The target was a CoA-binding domain-containing protein from Woeseiaceae.

Target sequence: MSSAQDEYDDNELRRILDDTDTIAMLGASPRGNRDSHRVMRYLQQKGYRVIPVNPTLDADQTILGERVYAALADIPDEFQMVDVFRRSDAVAGIVDELLALRNKPAFLWLQLGVSDVNAANKAEDAGIEVVMDRCLKIEHSRLFS

Starting binder sequence: SAKARARARRRRLREELAPLFAELVERAREIKALSGQEGKPAEKARLIAELRQSEPYKAFMELYNEVQEDPEDDELLEELIPIFDTVHEAFA

Backbone model:
Amino acid sequence: MSSAQDEYDDNELRRILDDTDTIAMLGASPRGNRDSHRVMRYLQQKGYRVIPVNPTLDADQTILGERVYAALADIPDEFQMVDVFRRSDAVAGIVDELLALRNKPAFLWLQLGVSDVNAANKAEDAGIEVVMDRCLKIEHSRLFS
Amino acid sequence: SAKARARARRRRLREELAPLFAELVERAREIKALSGQEGKPAEKARLIAELRQSEPYKAFMELYNEVQEDPEDDELLEELIPIFDTVHEAFA
Repeated sequence: MSSAQDEYDDNELRRILDDTDTIAMLGASPRGNRDSHRVMRYLQQKGYRVIPVNPTLDADQTILGERVYAALADIPDEFQMVDVFRRSDAVAGIVDELLALRNKPAFLWLQLGVSDVNAANKAEDAGIEVVMDRCLKIEHSRLFS
Repeated sequence: SAKARARARRRRLREELAPLFAELVERAREIKALSGQEGKPAEKARLIAELRQSEPYKAFMELYNEVQEDPEDDELLEELIPIFDTVHEAFA
């Protein structure tokens, strides 16, 4: 049985977005027509800092003015949210990575088409609030229009 | 190969997915039309939830996400983006 991924309370989503300043984005892309790029641009324009993470890109590469990191653990800055543009089968490993960080993020956001109920439950048991199968851009636009 | 994958996707789209995507867009437009009426937000939310669980939506998102990850199939991605946007504008 899936968690509450189909129905999220708008006030809960607003609180998550209000409590976020810096987002680490897994699966970030330098290509402008990719969803991760489109969402990163939107979030930056709304005042969020977005730190792109993608191990397949060169370490000296930037995306939308931000340095690309190979892994979450490489980021020197604190972040409240991890935003995931990866296949659902990567989510369990991502949760393990979050739990190994010195400072766990408060939020894990899985973008459209990304979900893993068991991994989400594991993250929530450790105090990380999870949103699945939603787009940050769509929800922000809807909630703060 | 990347070109073989792109050809397979186009064949599948043409032969299997086109009617599902047409249904998806039609249902998204019907949901959006409710926003201009004094209908209850709960009915719109219920129809959105039903569409998100439907075969047309799941089939579209499966192809869309597959193409998002393939640098060699940018032309198909450009064709799918308007559908993606139409559907998700209705969710807002």

All structures and outcomes described here were predicted computationally, and none was measured.

## Mutant 1: A45E

A45E, in binder helix 2, was predicted to be neutral, and the starting design remained the baseline. Ala45 had no persistent contact with the target. The glutamate lay near target Asp10, pairing two negative charges at no evident cost.

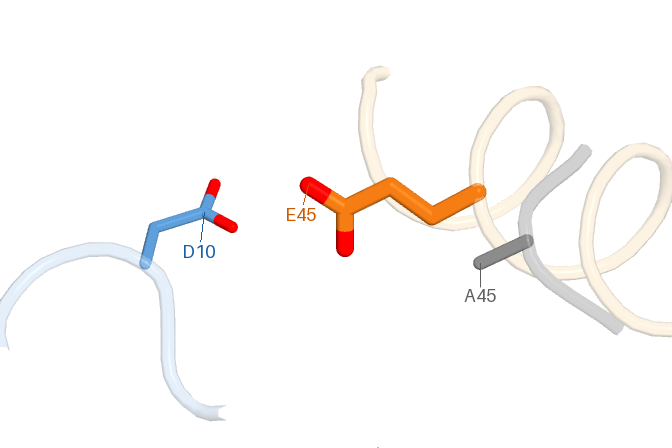
A45E and target Asp10, with the old side chain in gray, the new one in orange and the target residue in blue. Each close-up shows one of several predicted models, with close polar atoms joined by dashes; the discussion ignores those that don't recur across predictions.

## Mutant 2: E78T

E78T, in helix 4, left predicted binding about the same and was not kept. Glu78 had hydrogen-bonded to target Asn33, which the shorter threonine only grazed, suggesting that this bond contributed little on its own.

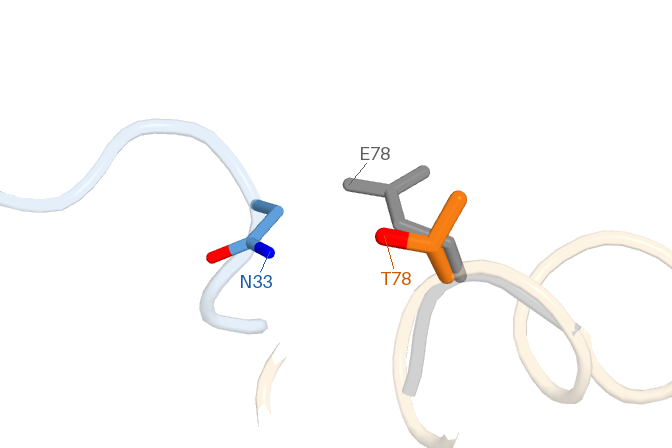
E78T beside target Asn33.

## Mutant 3: E69Q

E69Q, in helix 3, was predicted to stabilize the complex and became the baseline. Glu69 had rested against target Arg87, whereas the uncharged glutamine scarcely reached it. Elsewhere, a backbone hydrogen bond to target Arg34 shifted from binder Asp70 to Val67, binder Ile81 met target Asn33, and binder His88 lost contact with target Leu112. These mixed changes did not clearly explain the gain.

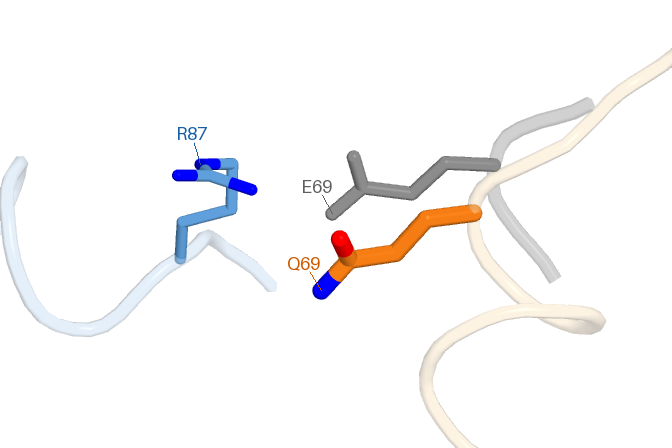
E69Q beside target Arg87.

## Mutant 4: Q68E

The predicted effect of Q68E, in helix 3, was negative, and the baseline was retained. Gln68 had hydrogen-bonded to both the backbone and the side chain of target Asp35. Glutamate kept the first bond but lost the second, and the bond from binder Val67 to target Arg34 also disappeared. Replacing an amide donor with a negative charge beside the aspartate probably accounted for the loss.

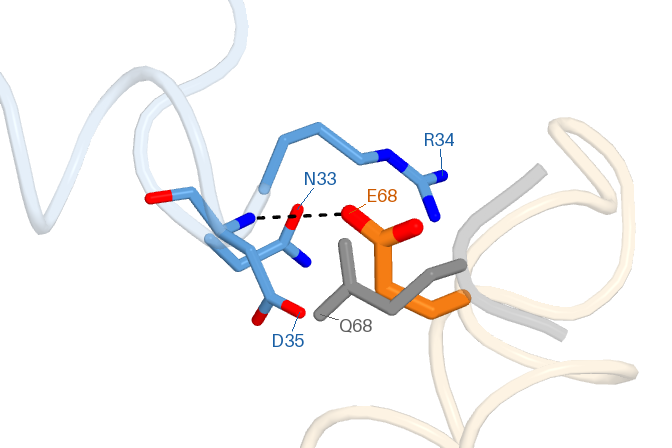
Q68E with target Asn33, Arg34 and Asp35.

## Mutant 5: Y64R and Q68N

Together, Y64R and Q68N in helix 3 scored below the baseline and were discarded. Tyr64 had lain against target Asp35 and hydrogen-bonded to it. Arginine formed a salt bridge instead, but approached the like-charged target Arg38. The shorter Asn68 kept a bond to Asp35 while losing the glutamine's backbone-mediated bonds with target Arg34 and Asp35. Either mutation could have outweighed the contacts gained elsewhere, at target Gly113 and Asp133.

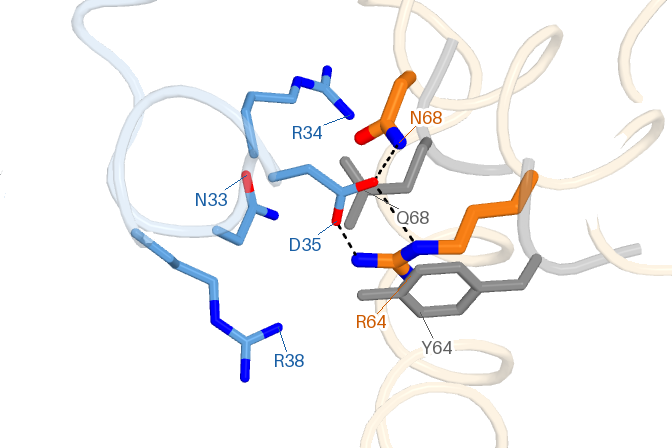
Y64R and Q68N with target Asn33, Arg34, Asp35 and Arg38.

## Mutant 6: D74E and E78L

With D74E and E78L in helix 4, predicted binding was weaker, and neither was kept. Glu74 preserved the aspartate's salt bridges to target Arg31 and Arg34 and its hydrogen bond to target Asn33, and also leaned against that asparagine. Leu78 gave up the glutamate's bond to Asn33. Since E78T had lost that bond without penalty, the cost may have come from the longer acid or from placing leucine by a polar loop.

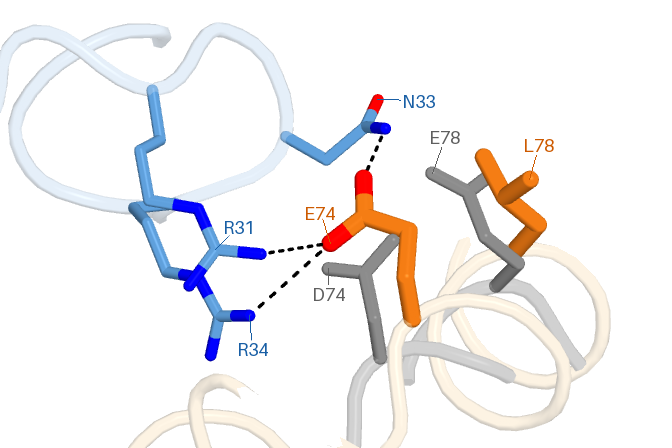
D74E and E78L with target Arg31, Asn33 and Arg34.

## Mutant 7: Q69N

Q69N, in helix 3, scored level with the baseline, which kept Gln69. Both amides made only marginal contact with target Arg87, so shortening the side chain apparently had little to disturb.

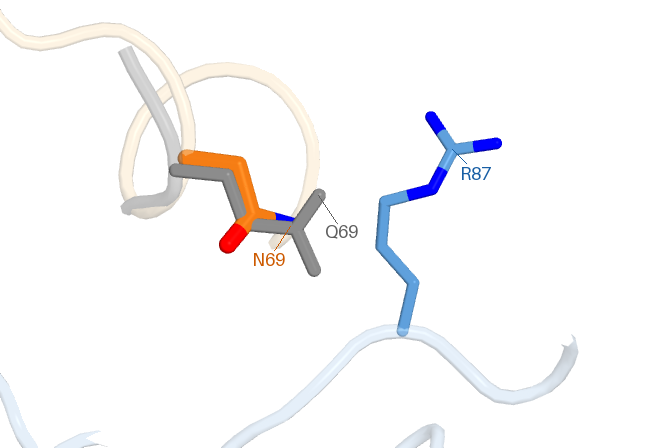
Q69N beside target Arg87.

## Mutant 8: H88W

H88W, in helix 4, was predicted to be neutral and was not adopted. Histidine had contacted target Ile138, and the larger indole also reached target Arg38, Val39, Cys135 and Lys137. Binder Asn65 gained a bond to the backbone of target Leu112, but binder Val67 and Ile81 lost their contacts with target Arg34 and Asn33, respectively. The gains and losses may have cancelled.

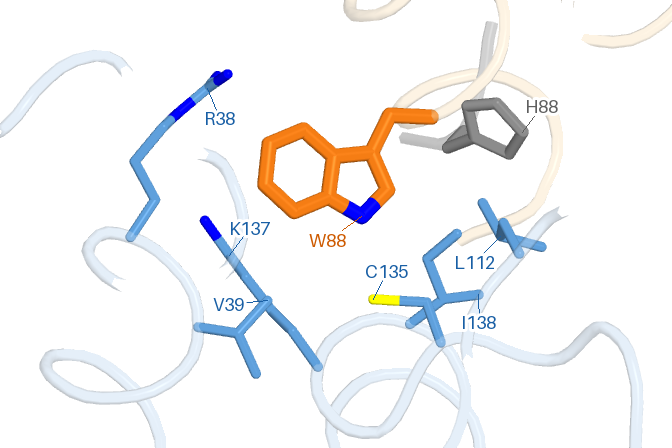
H88W among target Arg38, Val39, Leu112, Cys135, Lys137 and Ile138.

## Mutant 9: H88M

H88M, at the same helix 4 position, was predicted to be beneficial and became the baseline. Like histidine, methionine rested on target Ile138, but its flexible, nonpolar chain may have suited that hydrophobic partner better. Binder Tyr57 also gained a hydrogen bond and close contact with target Asp133, and binder Arg52 settled against target Arg134. Some contacts with target Asn33 and Arg34 were lost.

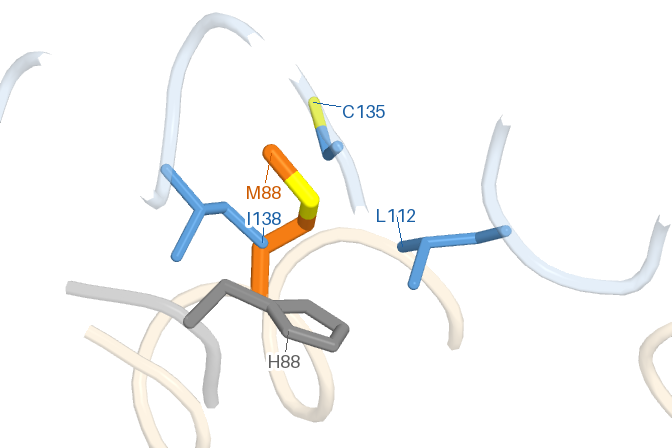
H88M with target Leu112, Cys135 and Ile138.

## Mutant 10: R52Y and L77E

R52Y in helix 2, combined with L77E in helix 4, was predicted to destabilize the complex greatly, and the pair was rejected. Arg52 had held target Asp133 through a salt bridge and a hydrogen bond to its backbone. Tyrosine lost both, lying against target Leu112 and Arg134. Glu77 added a salt bridge to target Arg34 but lacked the leucine's contact with target Asn33, and binder Tyr64 disengaged from target Asp35. Losing the Asp133 interactions was a plausible cause, although the mutations were not tested separately.

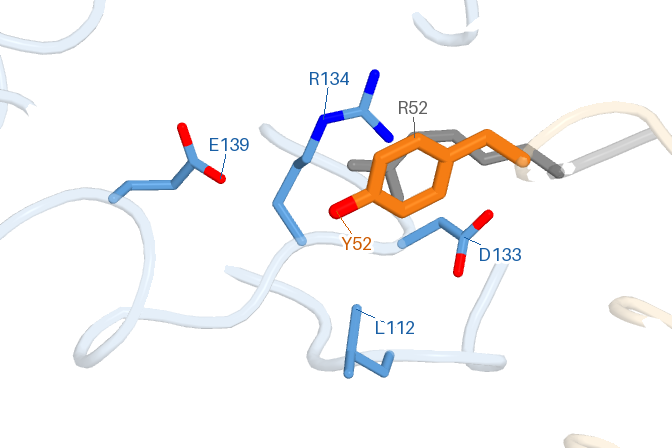
R52Y with target Leu112, Asp133, Arg134 and Glu139.

## Mutant 11: Q69E

Q69E, which restored the starting residue in helix 3, scored above the baseline and was carried forward. Gln69 had only brushed target Arg86 and Arg87. Glutamate lay against Arg87, forming a salt bridge and a hydrogen bond to its backbone. The opposite mutation had been favored earlier, when the binder carried His88 and Glu69 made neither bond. The value of this charge therefore seemed to depend on whether the surrounding structure let it pair with the arginine.

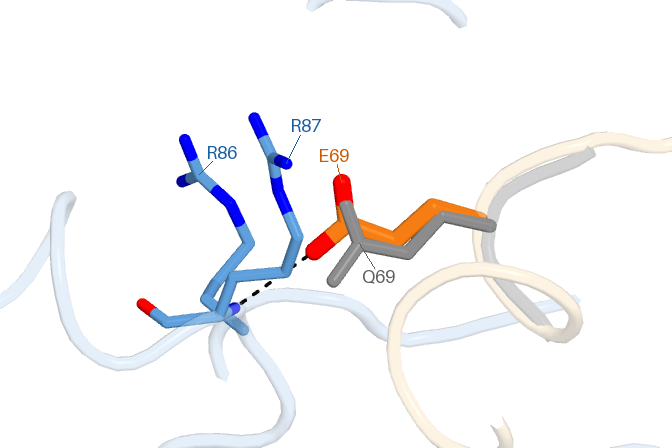
Q69E with target Arg86 and Arg87.

## Mutant 12: P41A

P41A, in helix 2, had no appreciable predicted effect and was not retained. Alanine generally suits helices better than proline, but neither residue engaged the target consistently.

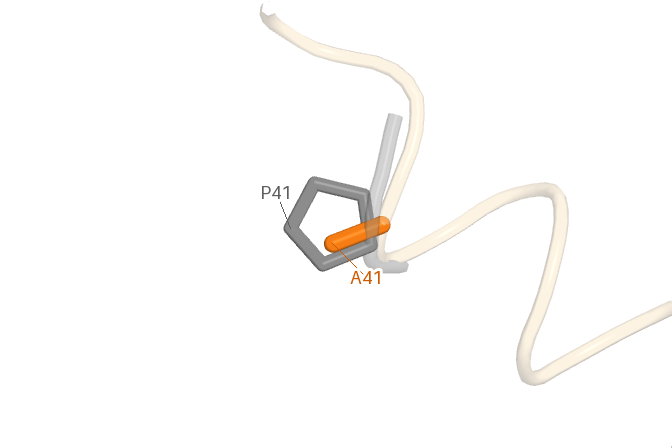
P41A, with no target residue near enough to be drawn.

## Mutant 13: D73E

D73E, in the loop before helix 4, was predicted to be deleterious, so Asp73 stayed. Neither acid made a lasting contact with the target. Binder Glu66 lost its contact with target Arg87, hinting at an indirect effect, but the local contacts offered no explanation.

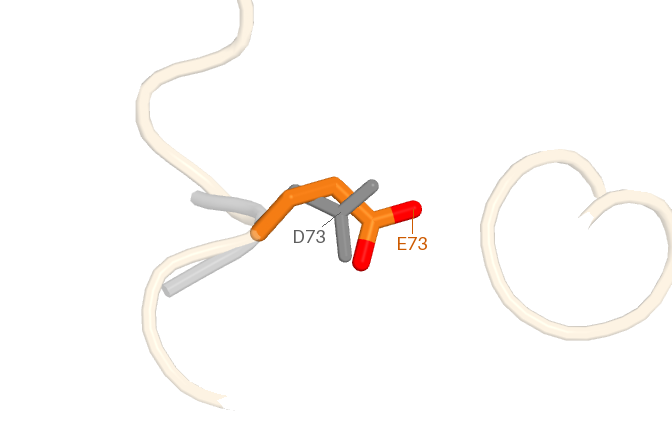
D73E, with no target residue within drawing range.

## Mutant 14: R29E

Predicted binding was essentially unchanged by R29E in helix 1, and the baseline stood. Neither side chain interacted stably with the target, which probably explained why the charge reversal was tolerated.

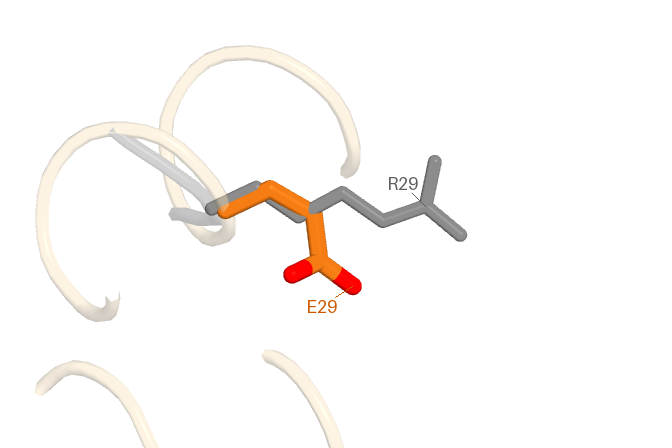
R29E, with no target residue close enough to show.

## Mutant 15: M61F

M61F, in helix 3, weakened predicted binding and was dropped. Both residues sat against target Leu112 and Gly113, so the contacts alone did not explain the difference. A rigid ring may have fitted this loop less well than flexible methionine.

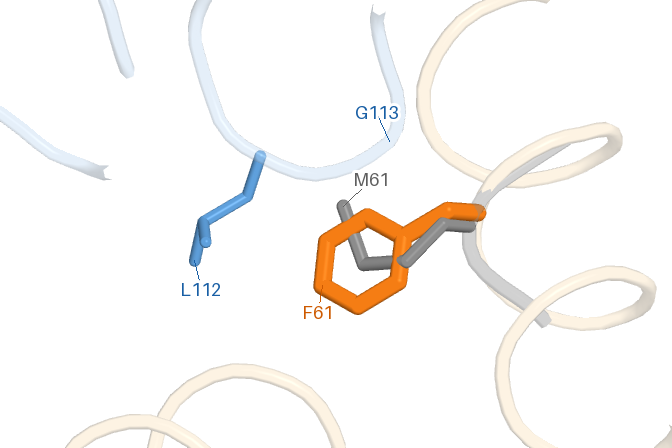
M61F with target Leu112 and Gly113.

## Mutant 16: D85E and M88F

For D85E and M88F, both in helix 4, the predicted effect was positive, and the double mutant became the baseline. Glu85 maintained the aspartate's salt bridge to target Arg38. Phe88 kept the contact with target Ile138 and extended to target Lys137, while binder Phe91 lost contact with Ile138. The acid's longer reach, the ring's broader nonpolar surface, or both could have been responsible.

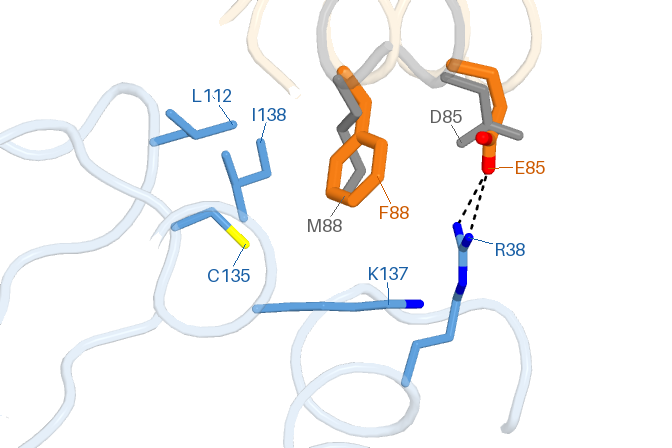
D85E and M88F with target Arg38, Leu112, Cys135, Lys137 and Ile138.

## Mutant 17: R52K

R52K, in helix 2, scored about the same as the baseline and was not kept. Lysine retained the hydrogen bond to the backbone of target Asp133 but formed its salt bridge with target Asp6 instead. Either basic residue thus seemed able to serve this acidic site, despite the nearby positive charge of target Arg134.

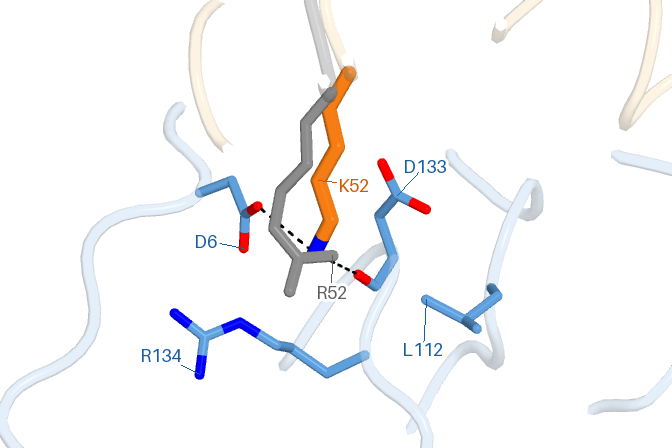
R52K with target Asp6, Leu112, Asp133 and Arg134.

## Mutant 18: Y57F

Y57F, in helix 3, was predicted to destabilize the complex, so Tyr57 was retained. Tyrosine had hydrogen-bonded to target Asp133 and the backbone of target Gly113. Phenylalanine lost both bonds and only skimmed target Leu112 and Asp133. Binder Arg52 also lost its salt bridge to Asp133. The hydroxyl appeared to support a polar network that added packing elsewhere could not replace.

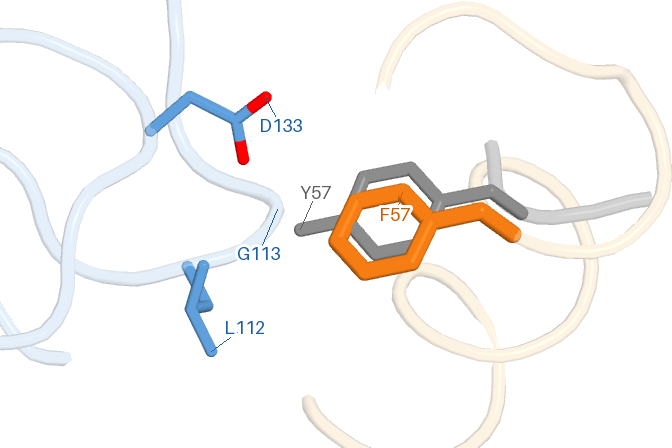
Y57F with target Leu112, Gly113 and Asp133.

## Mutant 19: Y64K and F84K

Y64K in helix 3 and F84K in helix 4 were jointly predicted to be deleterious and were not adopted. Both aromatic residues had rested on target Asp35, with Tyr64 hydrogen-bonding to it and Phe84 also covering target Leu112. The lysines each formed a salt bridge to Asp35, but Lys84 lay near the like-charged target Arg38. Binder Phe88 also traded target Lys137 for Leu112. The new charge pairs apparently did not make up for the lost aromatic packing.

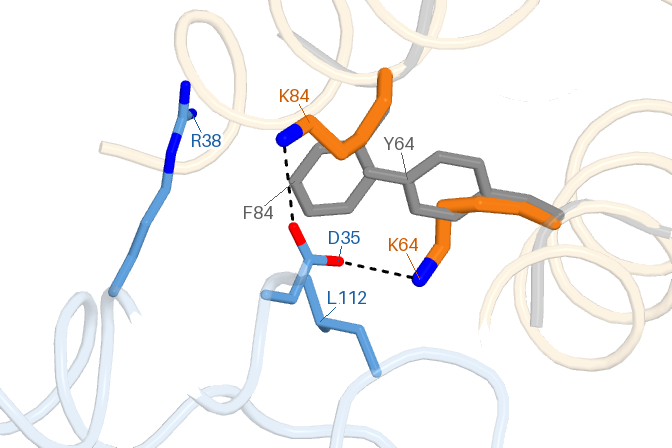
Y64K and F84K with target Asp35, Arg38 and Leu112.

## Final design and target preferences

The best design was mutant 16, which scored far above the start. Because position 69 had returned to glutamate, its only net mutations were D85E and H88F, the latter reached through methionine. Its interface was predicted with confidence.

Final binder sequence: SAKARARARRRRLREELAPLFAELVERAREIKALSGQEGKPAEKARLIAELRQSEPYKAFMELYNEVQEDPEDDELLEELIPIFETVFEAFA

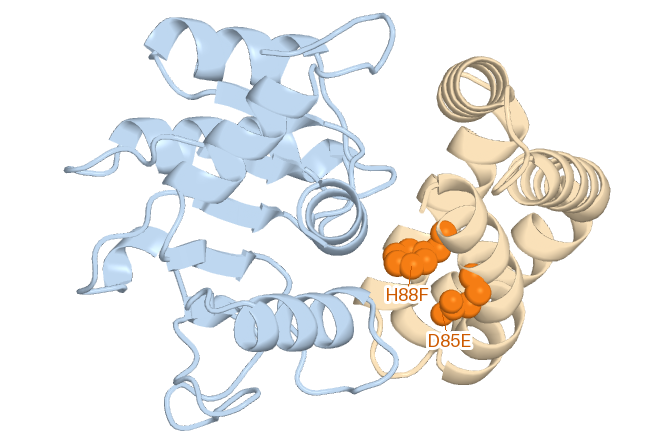
The final complex, with the target in pale blue, the binder in pale orange and the side chains that differ from the start as orange spheres.

The predictions favored a basic residue at binder position 52 and tyrosine at 57, both engaging target Asp133. Around target Asp35, they favored binder Gln68 together with the aromatic Tyr64 and Phe84. Acidic binder residues matched the target's arginines: Asp74 paired with Arg31 and Arg34, Glu85 with Arg38, and Glu69 with Arg86 and Arg87, although the preference at 69 depended on context. The nonpolar sites were best served by binder Met61 against target Leu112 and by methionine or phenylalanine at 88 against target Ile138, with phenylalanine tested only alongside Glu85.

The predictions disfavored an acid at binder position 68, phenylalanine at 57 or 61, and glutamate at 73. They also disfavored the D74E and E78L pair, the double mutants that replaced aromatic residues near target Asp35 with basic ones, and especially R52Y with L77E. A new salt bridge or a wider contact surface did not by itself ensure stronger predicted binding.